# Reshaping a minibinder for a sortilin-domain protein

The starting design was a 66-residue minibinder that sat with its first strand paired along a strand of its target, a sortilin N-terminal domain-containing protein from Entotheonella. All structures and outcomes here are model predictions, and experiments might show different effects on binding.

Target: MAVAGSSSKRVWASTARDLFTSVDMGETWESLDIKANWPLPYARGIAVKADNPNVLFAGCGETTTGENGHILRTTDFGVTWDTLPLPVPPNATIWGFATHAANADRILAFSLFGEVYSSEDAGESWRKIEREFGEIRAIAWLPN

Starting design: DYPTVSLIVIEEDDNATTVDVPGFDEDAEGARRVVTVDVGSRRYAIRLRVVNGVLRITVEEVPINQ

A model of the two together, with the target as the first chain:
């Protein structure tokens, strides 16, 4: 049984071998088997949609750096994941995301090599920011 | 420089913090690391250990000290 009654805590651990999740603070772990189930075998970025804990975004690549990337989304708290179409394929692992409670539908994503993607509809569609910023390890956006 | 292990702690369903563990060799028997992360108003100690070829990760809330 998941650890539900006290809080909705989940820990994700990405290693070179797989992406794992725990709902009991590391007492037990479940493998997502992403080498078999995802388009690329290394997960890096994970973000929770600001207004719905069942919706998460994840980024992947071949390795920590990679030469390709994909963005995935779950709407069922990590049980199933869909690869989201991007207008331009990333040239590196998707390392992270920016979300904010001021607009839960606005999601930014970035690759390690500075490609930035933006969605205004919770990941249903994306545009690429034309400027590339070089290596990025974190981003944020500020509400107006 | 680039991490091979990333940990995300999600608290209260809408807070998430990523902790990178650079240079941790998950194949090295007996490897250990402890990292601390703040998620919202709470602090967690994340302990990594390689025991019998298996990476074990535990997460424990710890007091916030000065």
């Amino acid at each position: 049984m998941a650890v539900a009654g006290s809080s909705s805590k989940r820990v994700w651990a990405s290693t070179a071998r797989d992406l794992f999740t725990s709902v009991d603070m590391g007492e037990t772990w479940e493998s997502l088997d992403i080498k078999a189930n995802w388009p690329l075998p290394y997960a890096r970025g994970i973000a929770v949609k600001a207004d719905n804990p069942n919706v998460l975004f994840a980024g992947c690549g071949e390795t920590t750096t990679g030469e390709n990337g994909h963005i995935l989304r779950t709407t069922d708290f990590g049980v199933t994941w869909d690869t989201l179409p991007l207008p331009v394929p990333p040239n590196a692992t998707i390392w992270g995301f920016a979300t904010h409670a001021a607009n839960a539908d606005r999601i930014l994503a970035f690759s390690l090599f500075g490609e930035v993607y933006s969605s205004e509809d919770a990941g249903e569609s994306w545009r690429k920011i034309e400027r590339e910023f070089g290596e990025i390890r974190a981003i944020a956006w500020l509400p107006n | 420089d680039y991490p091979t292990v990333s940990l995300i702690v999600i608290e209260e369903d809408d807070n998430a913090t990523t902790v990178d563990v650079p240079g941790f060799d998950e194949d090295a028997e007996g490897a250990r690391r402890v990292v601390t992360v703040d998620v919202g108003s709470r602090r967690y100690a994340i302990r990594l250990r390689v025991v019998n070829g298996v990476l074990r990760i535990t997460v424990e809330e710890v007091p916030i000290n000065q």

Residues below belong to the binder unless marked as the target's. Ser6, Ile8 and Ile10 made backbone hydrogen bonds to target Ser14, Trp12 and Arg10. Tyr2, in the opening loop, nestled among target Thr65, Trp95, Leu112, Glu135 and Arg137. Glu26 and Asp27 formed salt bridges with target Arg17, while on the fifth strand Ile57 met target Trp29 and Val59 met target Val11 and Met25.

Each variant was built on the incumbent, the best design so far, and compared with it.

## Asp1 to Tyr, Ser6 to Gln, Glu11 to Gln

This variant ranked far worse, with no reliable placement on the target. Ser6 had hydrogen-bonded to target Arg44, Glu11 had rested against target Lys9, and Asp1 had grazed target Arg137. Removing two acids beside basic residues may have hurt, as may the longer side chain at position 6.

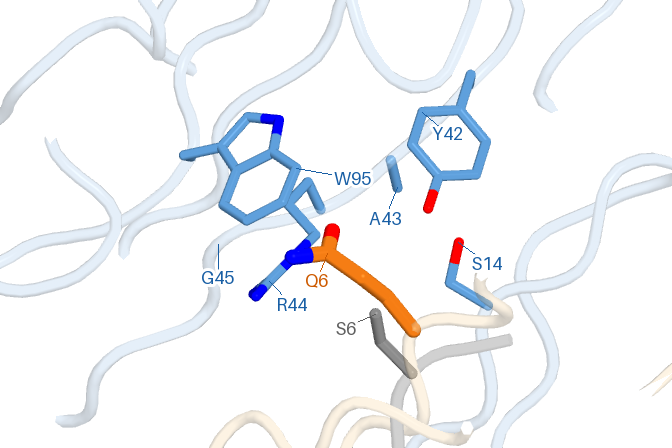
Ser6 to Gln, overlaid on the earlier pose near target Ser14 and Arg44, with the old side chain gray, the new one orange and target residues blue. These views use one predicted model apiece and draw its polar contacts as dashes; the text goes by what most predictions agree on, which may be fewer bonds.

## Tyr2 to Arg, Ala16 to Gly, Glu26 to Arg

The calculation strongly disfavored these changes and found no convincing pose. Both new arginines replaced residues that had touched target arginines, Tyr2 at Arg137 and Glu26 at Arg17, so charge repulsion was plausible. Glycine may also have loosened the second strand.

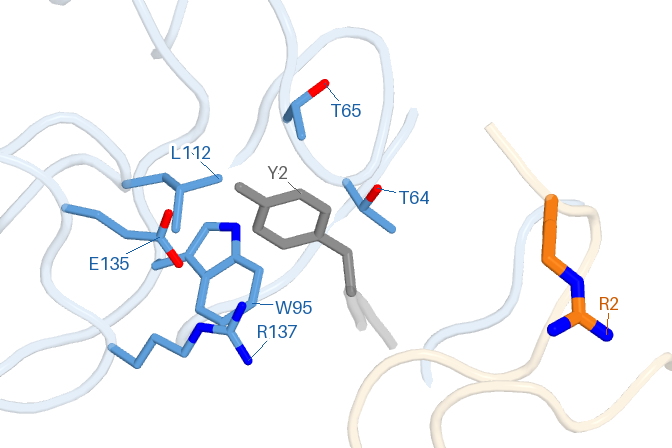
Tyr2 to Arg, overlaid on the earlier pose among target Trp95, Glu135 and Arg137.

## Tyr2 to Phe, Leu55 to Tyr

The pair scored far below the incumbent, and its position on the target was uncertain. Phenylalanine lacks the hydroxyl that probably linked Tyr2 to target Glu135. Leu55 had only brushed target Thr15, but a bulky ring there could also have been responsible.

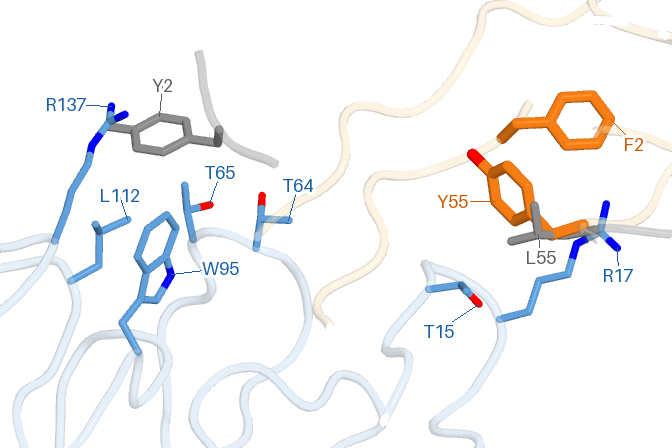
Tyr2 to Phe and Leu55 to Tyr, overlaid on the earlier pose near target Trp95 and Thr15.

## Leu55 to Ile, Ile57 to Leu

These fifth-strand changes ranked worse. The binder adopted a different pose, with Ile55 against target Arg137 and Leu57 against target Ala138, giving up the packing and backbone hydrogen bond between position 57 and target Trp29. The contacts did not reveal why simply moving side-chain branches did so much.

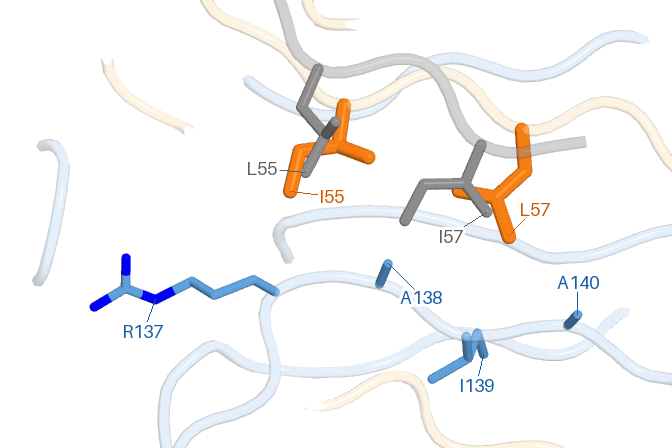
Leu55 to Ile and Ile57 to Leu near target Arg137 and Ala138, with the old binder overlaid on the new pose.

## Ala16 to Val, Asp27 to Ala

The result fell far below the incumbent. Alanine could not keep the salt bridge to target Arg17, and Val16 lost Ala16's light touch on target Val48. The pose shifted, and Tyr2 came away from target Thr65, Trp95 and Leu112.

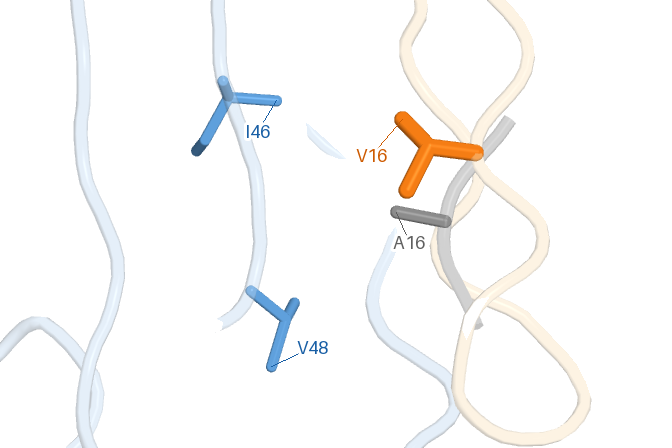
Ala16 to Val beside target Ile46 and Val48.

## Ile10 to Met, Glu26 to Ala

This combination was disfavored. Met10 kept its backbone pairing and extended its packing from target Val48 to Arg10, Trp12 and Leu56. Ala26, however, lost glutamate's hydrogen bonds to target Thr15 and Ala16 and its salt bridge to target Arg17, which may have outweighed the added packing.

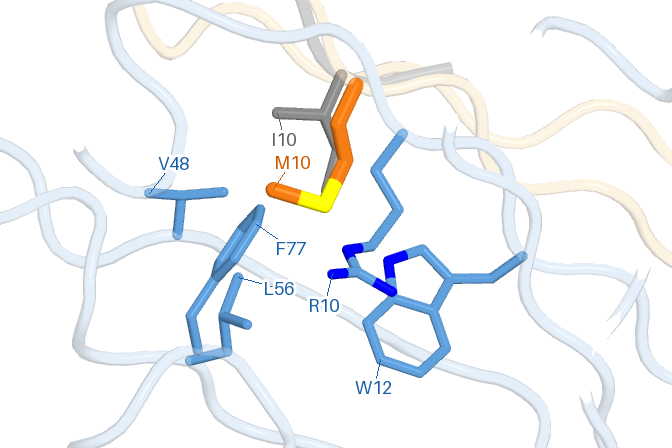
Ile10 to Met among target Arg10, Trp12, Val48 and Leu56.

## Asp1 to Val, Val5 to Glu, Asp27 to Val

The variant ranked worse. Neither new valine held a contact, so the bridge from position 27 to target Arg17 disappeared. Glu5 gained a backbone hydrogen bond to target Tyr42, but the strand pairing slipped: Leu7 replaced Ser6 opposite target Ser14, and Ile8 lost its backbone bond to target Trp12.

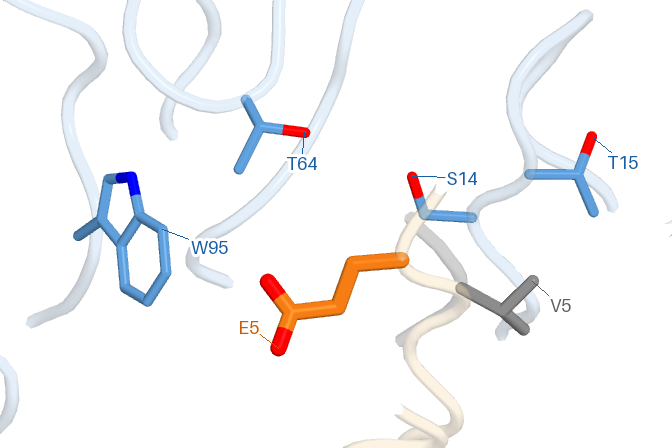
Val5 to Glu near target Ser14 and Thr15.

## Ile10 to Thr, Glu12 to Lys

The calculation favored this pair, which became the incumbent. Threonine, branched like isoleucine but polar, kept the pairing with target Arg10 and added hydrogen bonds to that residue's backbone and to target Trp12. In the following loop, where Glu12 had made no lasting contact, Lys12 hydrogen-bonded to target Ser8 and Asn54 and lay against target Pro53 and Phe77. Either change could have helped secure this end of the strand.

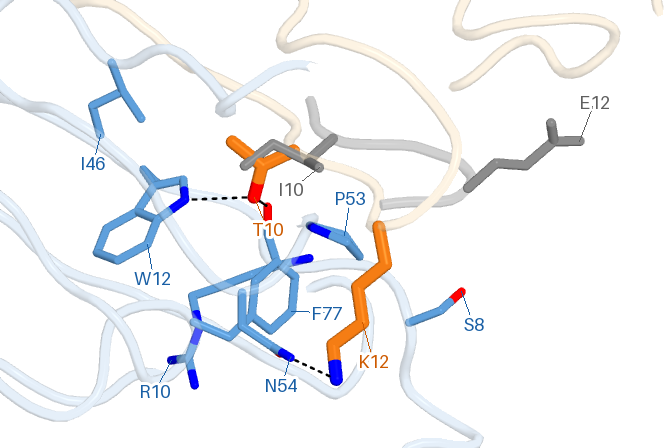
Ile10 to Thr and Glu12 to Lys near target Ser8, Arg10, Trp12 and Phe77.

## Val9 to Leu, Gly53 to Ser, Val59 to Thr

These changes scored below the new incumbent. Val9 and Val59 had both packed against target Val11, and neither replacement did, although Thr59 stayed on target Met25. Ser53 skimmed target Arg17 just as glycine had. Uncovering the nonpolar target Val11 was a likely cost.

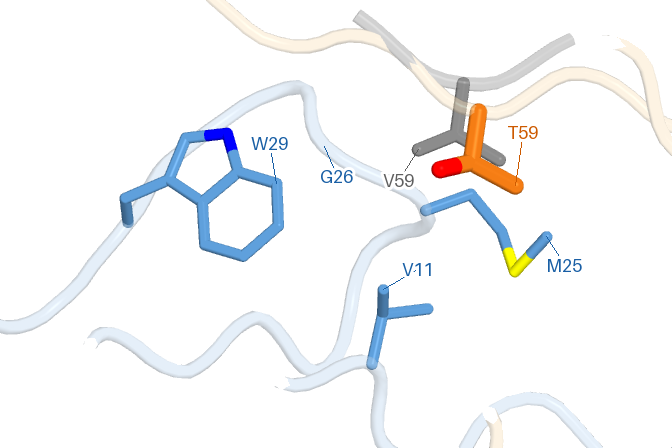
Val59 to Thr near target Val11 and Met25.

## Leu7 to Phe, Thr18 to Val

This variant ranked worse. Phe7 covered target Ala13 as leucine had, and position 18 stayed out of contact. Lys12 lost its hold on target Asn54 and Phe77, though neither change offered an obvious explanation.

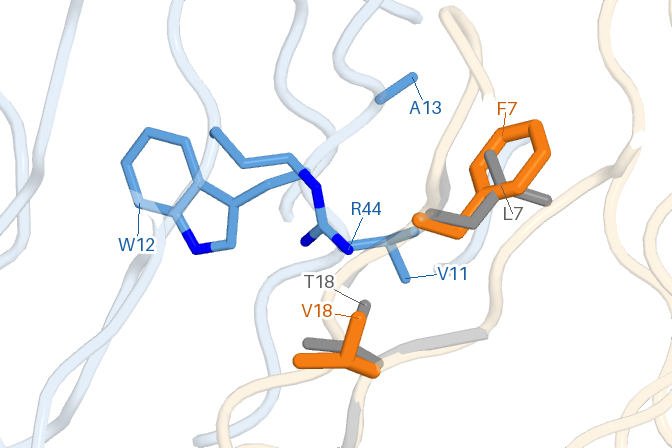
Leu7 to Phe and Thr18 to Val, shown with target Ala13 and Arg44.

## Leu7 to Phe, Tyr44 to Phe

The pair was disfavored by the calculation. Phe7 again sat on target Ala13. On the fourth strand, Phe44 kept tyrosine's contact with target Met25 but not with target Lys9, which instead formed a salt bridge with Glu11. Glu26 lost its hydrogen bond to target Thr15, and these mixed effects pointed to no single cause.

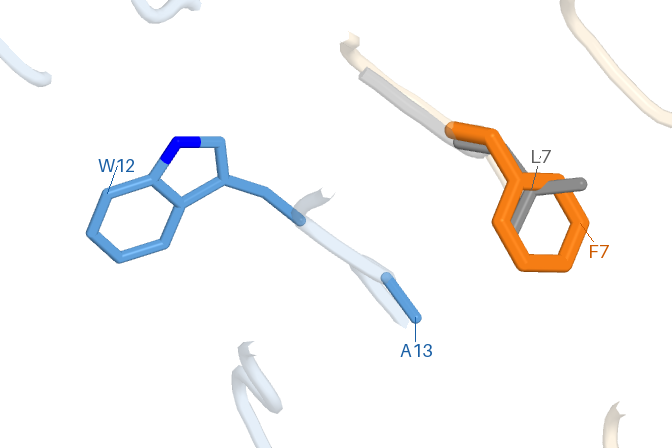
Leu7 to Phe beside target Trp12 and Ala13.

## Glu11 to Asp, Thr17 to Ala, Tyr44 to Phe

This set scored above the incumbent and replaced it. The pose shifted, with Phe44 now packing against target Ser7 and Ser8 as well as Met25. The shorter Asp11 only grazed target Lys9 and its neighbors, and position 17 remained out of contact. Thr4 gained a hydrogen bond to target Arg44, and Ser6 settled against target Ile46. Since Phe44 had also appeared in a disfavored variant, the gain seemed to depend on the combination.

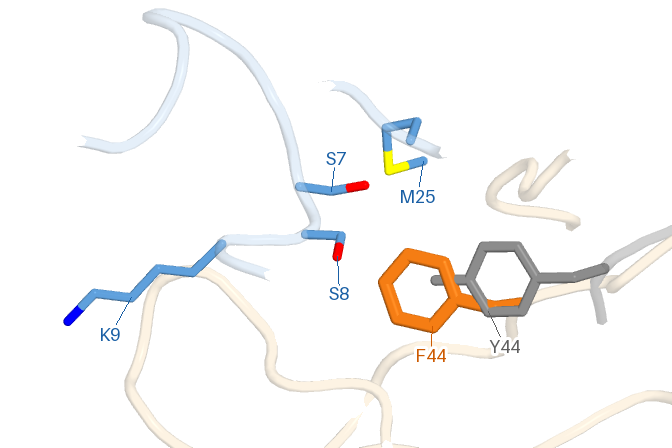
Tyr44 to Phe near target Ser7, Ser8, Lys9 and Met25.

## Asp27 to Glu, Val59 to Leu

The variant ranked about level, so the incumbent stayed. Leu59, still nonpolar, preserved valine's packing on target Val11 and Met25. Glu27 kept the charge but lost the salt bridge to target Arg17, suggesting that this particular bridge was dispensable here.

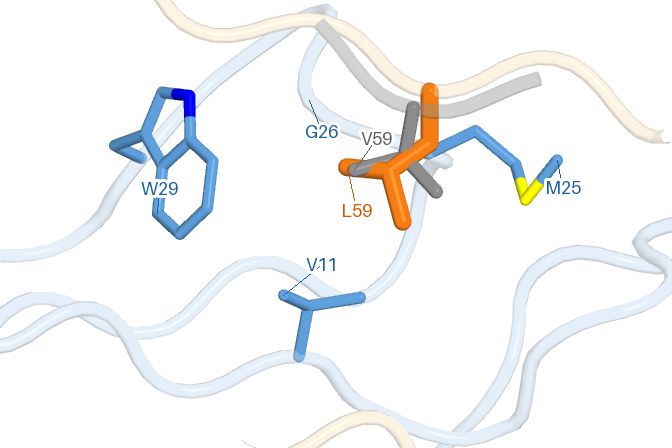
Val59 to Leu against target Val11 and Met25.

## Thr10 to Ile, Lys12 to Glu

Restoring these two starting residues scored about the same, and the incumbent was retained. Ile10 traded several hydrogen bonds for broader packing, while still pairing with target Arg10. Glu12 exchanged a backbone bond to target Ser7 for a salt bridge to target Lys9. The earlier advantage of Thr10 and Lys12 apparently depended on their surroundings.

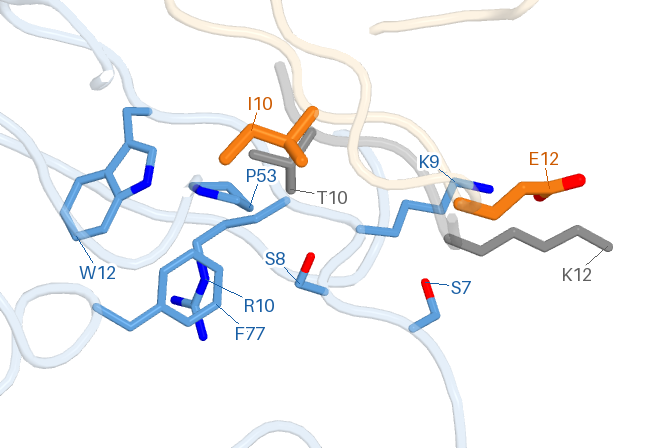
Thr10 to Ile and Lys12 to Glu near target Ser7, Lys9, Arg10 and Phe77.

## Thr4 to Asn, Leu7 to Phe

This pair ranked better and became the incumbent. Asn4 lay against target Arg44 without threonine's hydrogen bond, while Tyr2 gained a backbone hydrogen bond to that arginine. Phe7 once more covered target Ala13. It had appeared in two disfavored variants, so Asn4 or the intervening changes may have made the difference.

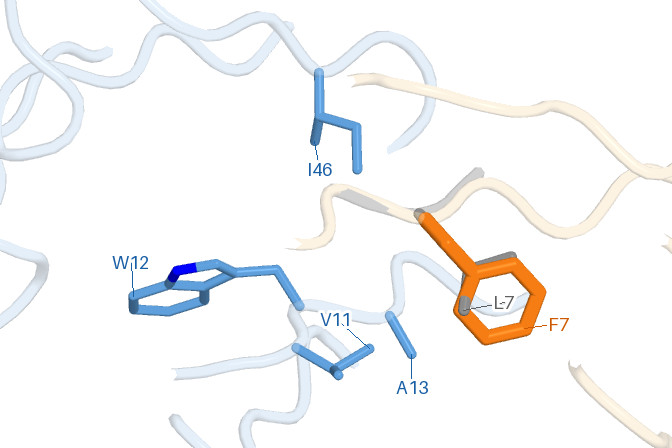
Leu7 to Phe near target Val11, Trp12 and Ala13.

## Tyr2 to Phe, Ser6 to Tyr

The calculation strongly disfavored this variant. Phe2 merely brushed target Thr64, losing tyrosine's packing on target Thr65, Trp95 and Arg137 and its backbone bond to target Arg44. Tyr6 stayed paired with target Ser14 but moved from target Ile46 to Arg44, which Asn4 no longer touched. Its bulk may have displaced the opening loop, or the missing hydroxyl at position 2 may have mattered.

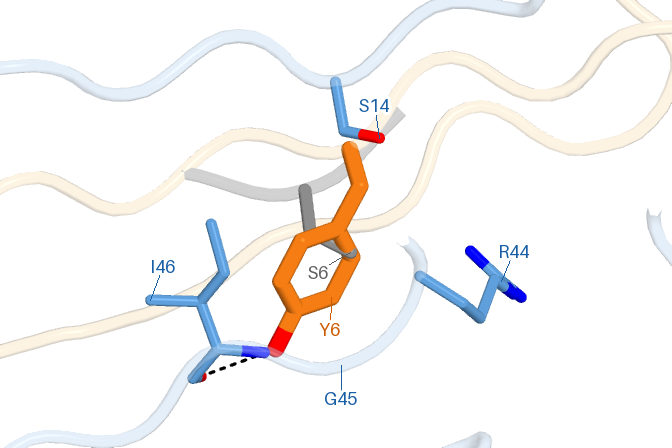
Ser6 to Tyr among target Ser14, Arg44 and Ile46.

## Asp1 to Leu, Asp14 to Glu, Ala16 to Tyr

These changes ranked far worse. Glu14 spread over target Val48, Ala50, Asp51 and Pro53 but lost aspartate's salt bridge to target Lys9. Tyr16 reached beyond target Val48 to Ala47 and Thr99, while position 1 remained marginal. The larger second-strand side chains may have forced the accompanying shift in pose, in which Tyr2 left target Arg44 and Trp95.

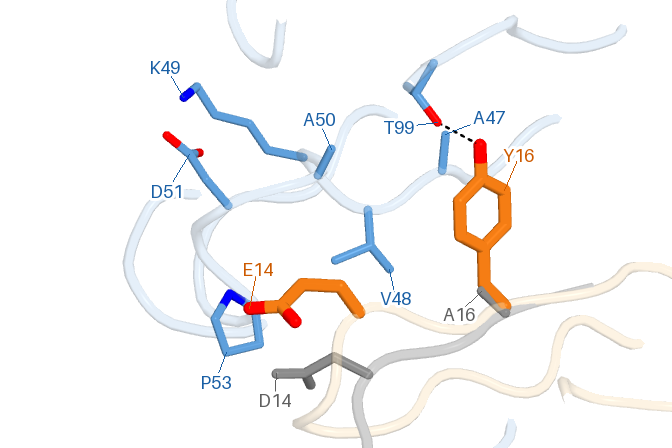
Asp14 to Glu and Ala16 to Tyr near target Val48, Pro53 and Thr99, with the old binder overlaid on the new pose.

## Pro3 to Ile, Asp11 to Asn

The variant scored far below the incumbent. Pro3 had skimmed target Arg44, whereas Ile3 packed against target Thr15, and Asn11 kept only a faint touch on target Ser8. The strand slid by two residues, pairing Asn4 with target Ser14 and Ser6 with target Trp12. Losing proline's rigidity, or the negative charge near target Lys9, may have allowed the slip.

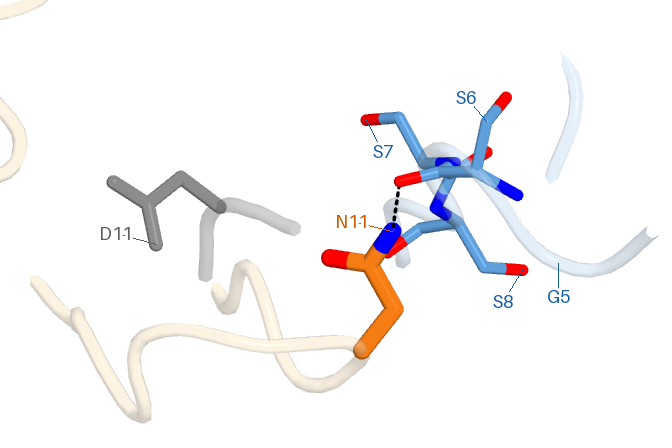
Asp11 to Asn near target Ser7 and Ser8, with the old binder overlaid on the new pose.

## The resulting design

The best design carried Thr4 to Asn, Leu7 to Phe, Ile10 to Thr, Glu11 to Asp, Glu12 to Lys, Thr17 to Ala and Tyr44 to Phe. It ranked far better than the start, and its interface was predicted with confidence.

Final design: DYPNVSFIVTDKDDNAATVDVPGFDEDAEGARRVVTVDVGSRRFAIRLRVVNGVLRITVEEVPINQ

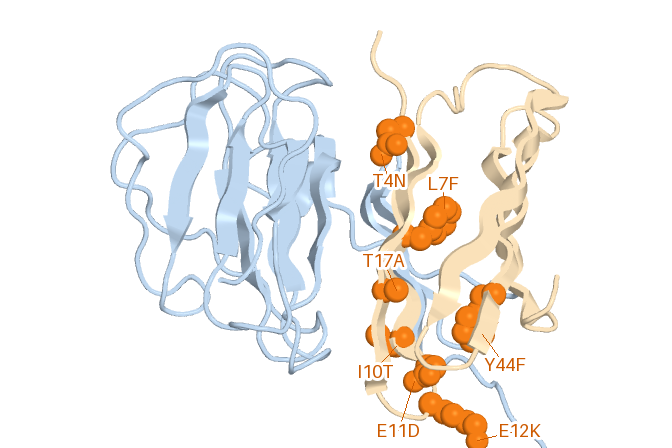
The whole final complex, with the target pale blue, the binder pale orange and side chains that differ from the start as orange spheres.

## What this target wants from a binder

The predictions favored a first strand held in register, with positions 6, 8 and 10 paired to target Ser14, Trp12 and Arg10. Nonpolar side chains covered the adjoining surface: Ile8 on target Ile46, Val48 and Leu56, Val9 on target Val11, Ile57 on target Trp29, and valine or leucine at 59 on target Val11 and Met25. Phenylalanine at 7 and 44 was favored only in certain combinations, and position 10 accepted threonine or isoleucine.

Around that strand, the predictions favored Tyr2 against target Trp95 and Arg137, small residues at 6 and 16, and acids facing basic residues, notably Asp14 at target Lys9 and Glu26 at target Arg17. They argued against replacing Tyr2 or Pro3, enlarging 6 or 16, or removing the negative charge at 11, 26 or 27. Every such variant ranked worse, although each carried other changes that could have shared the blame.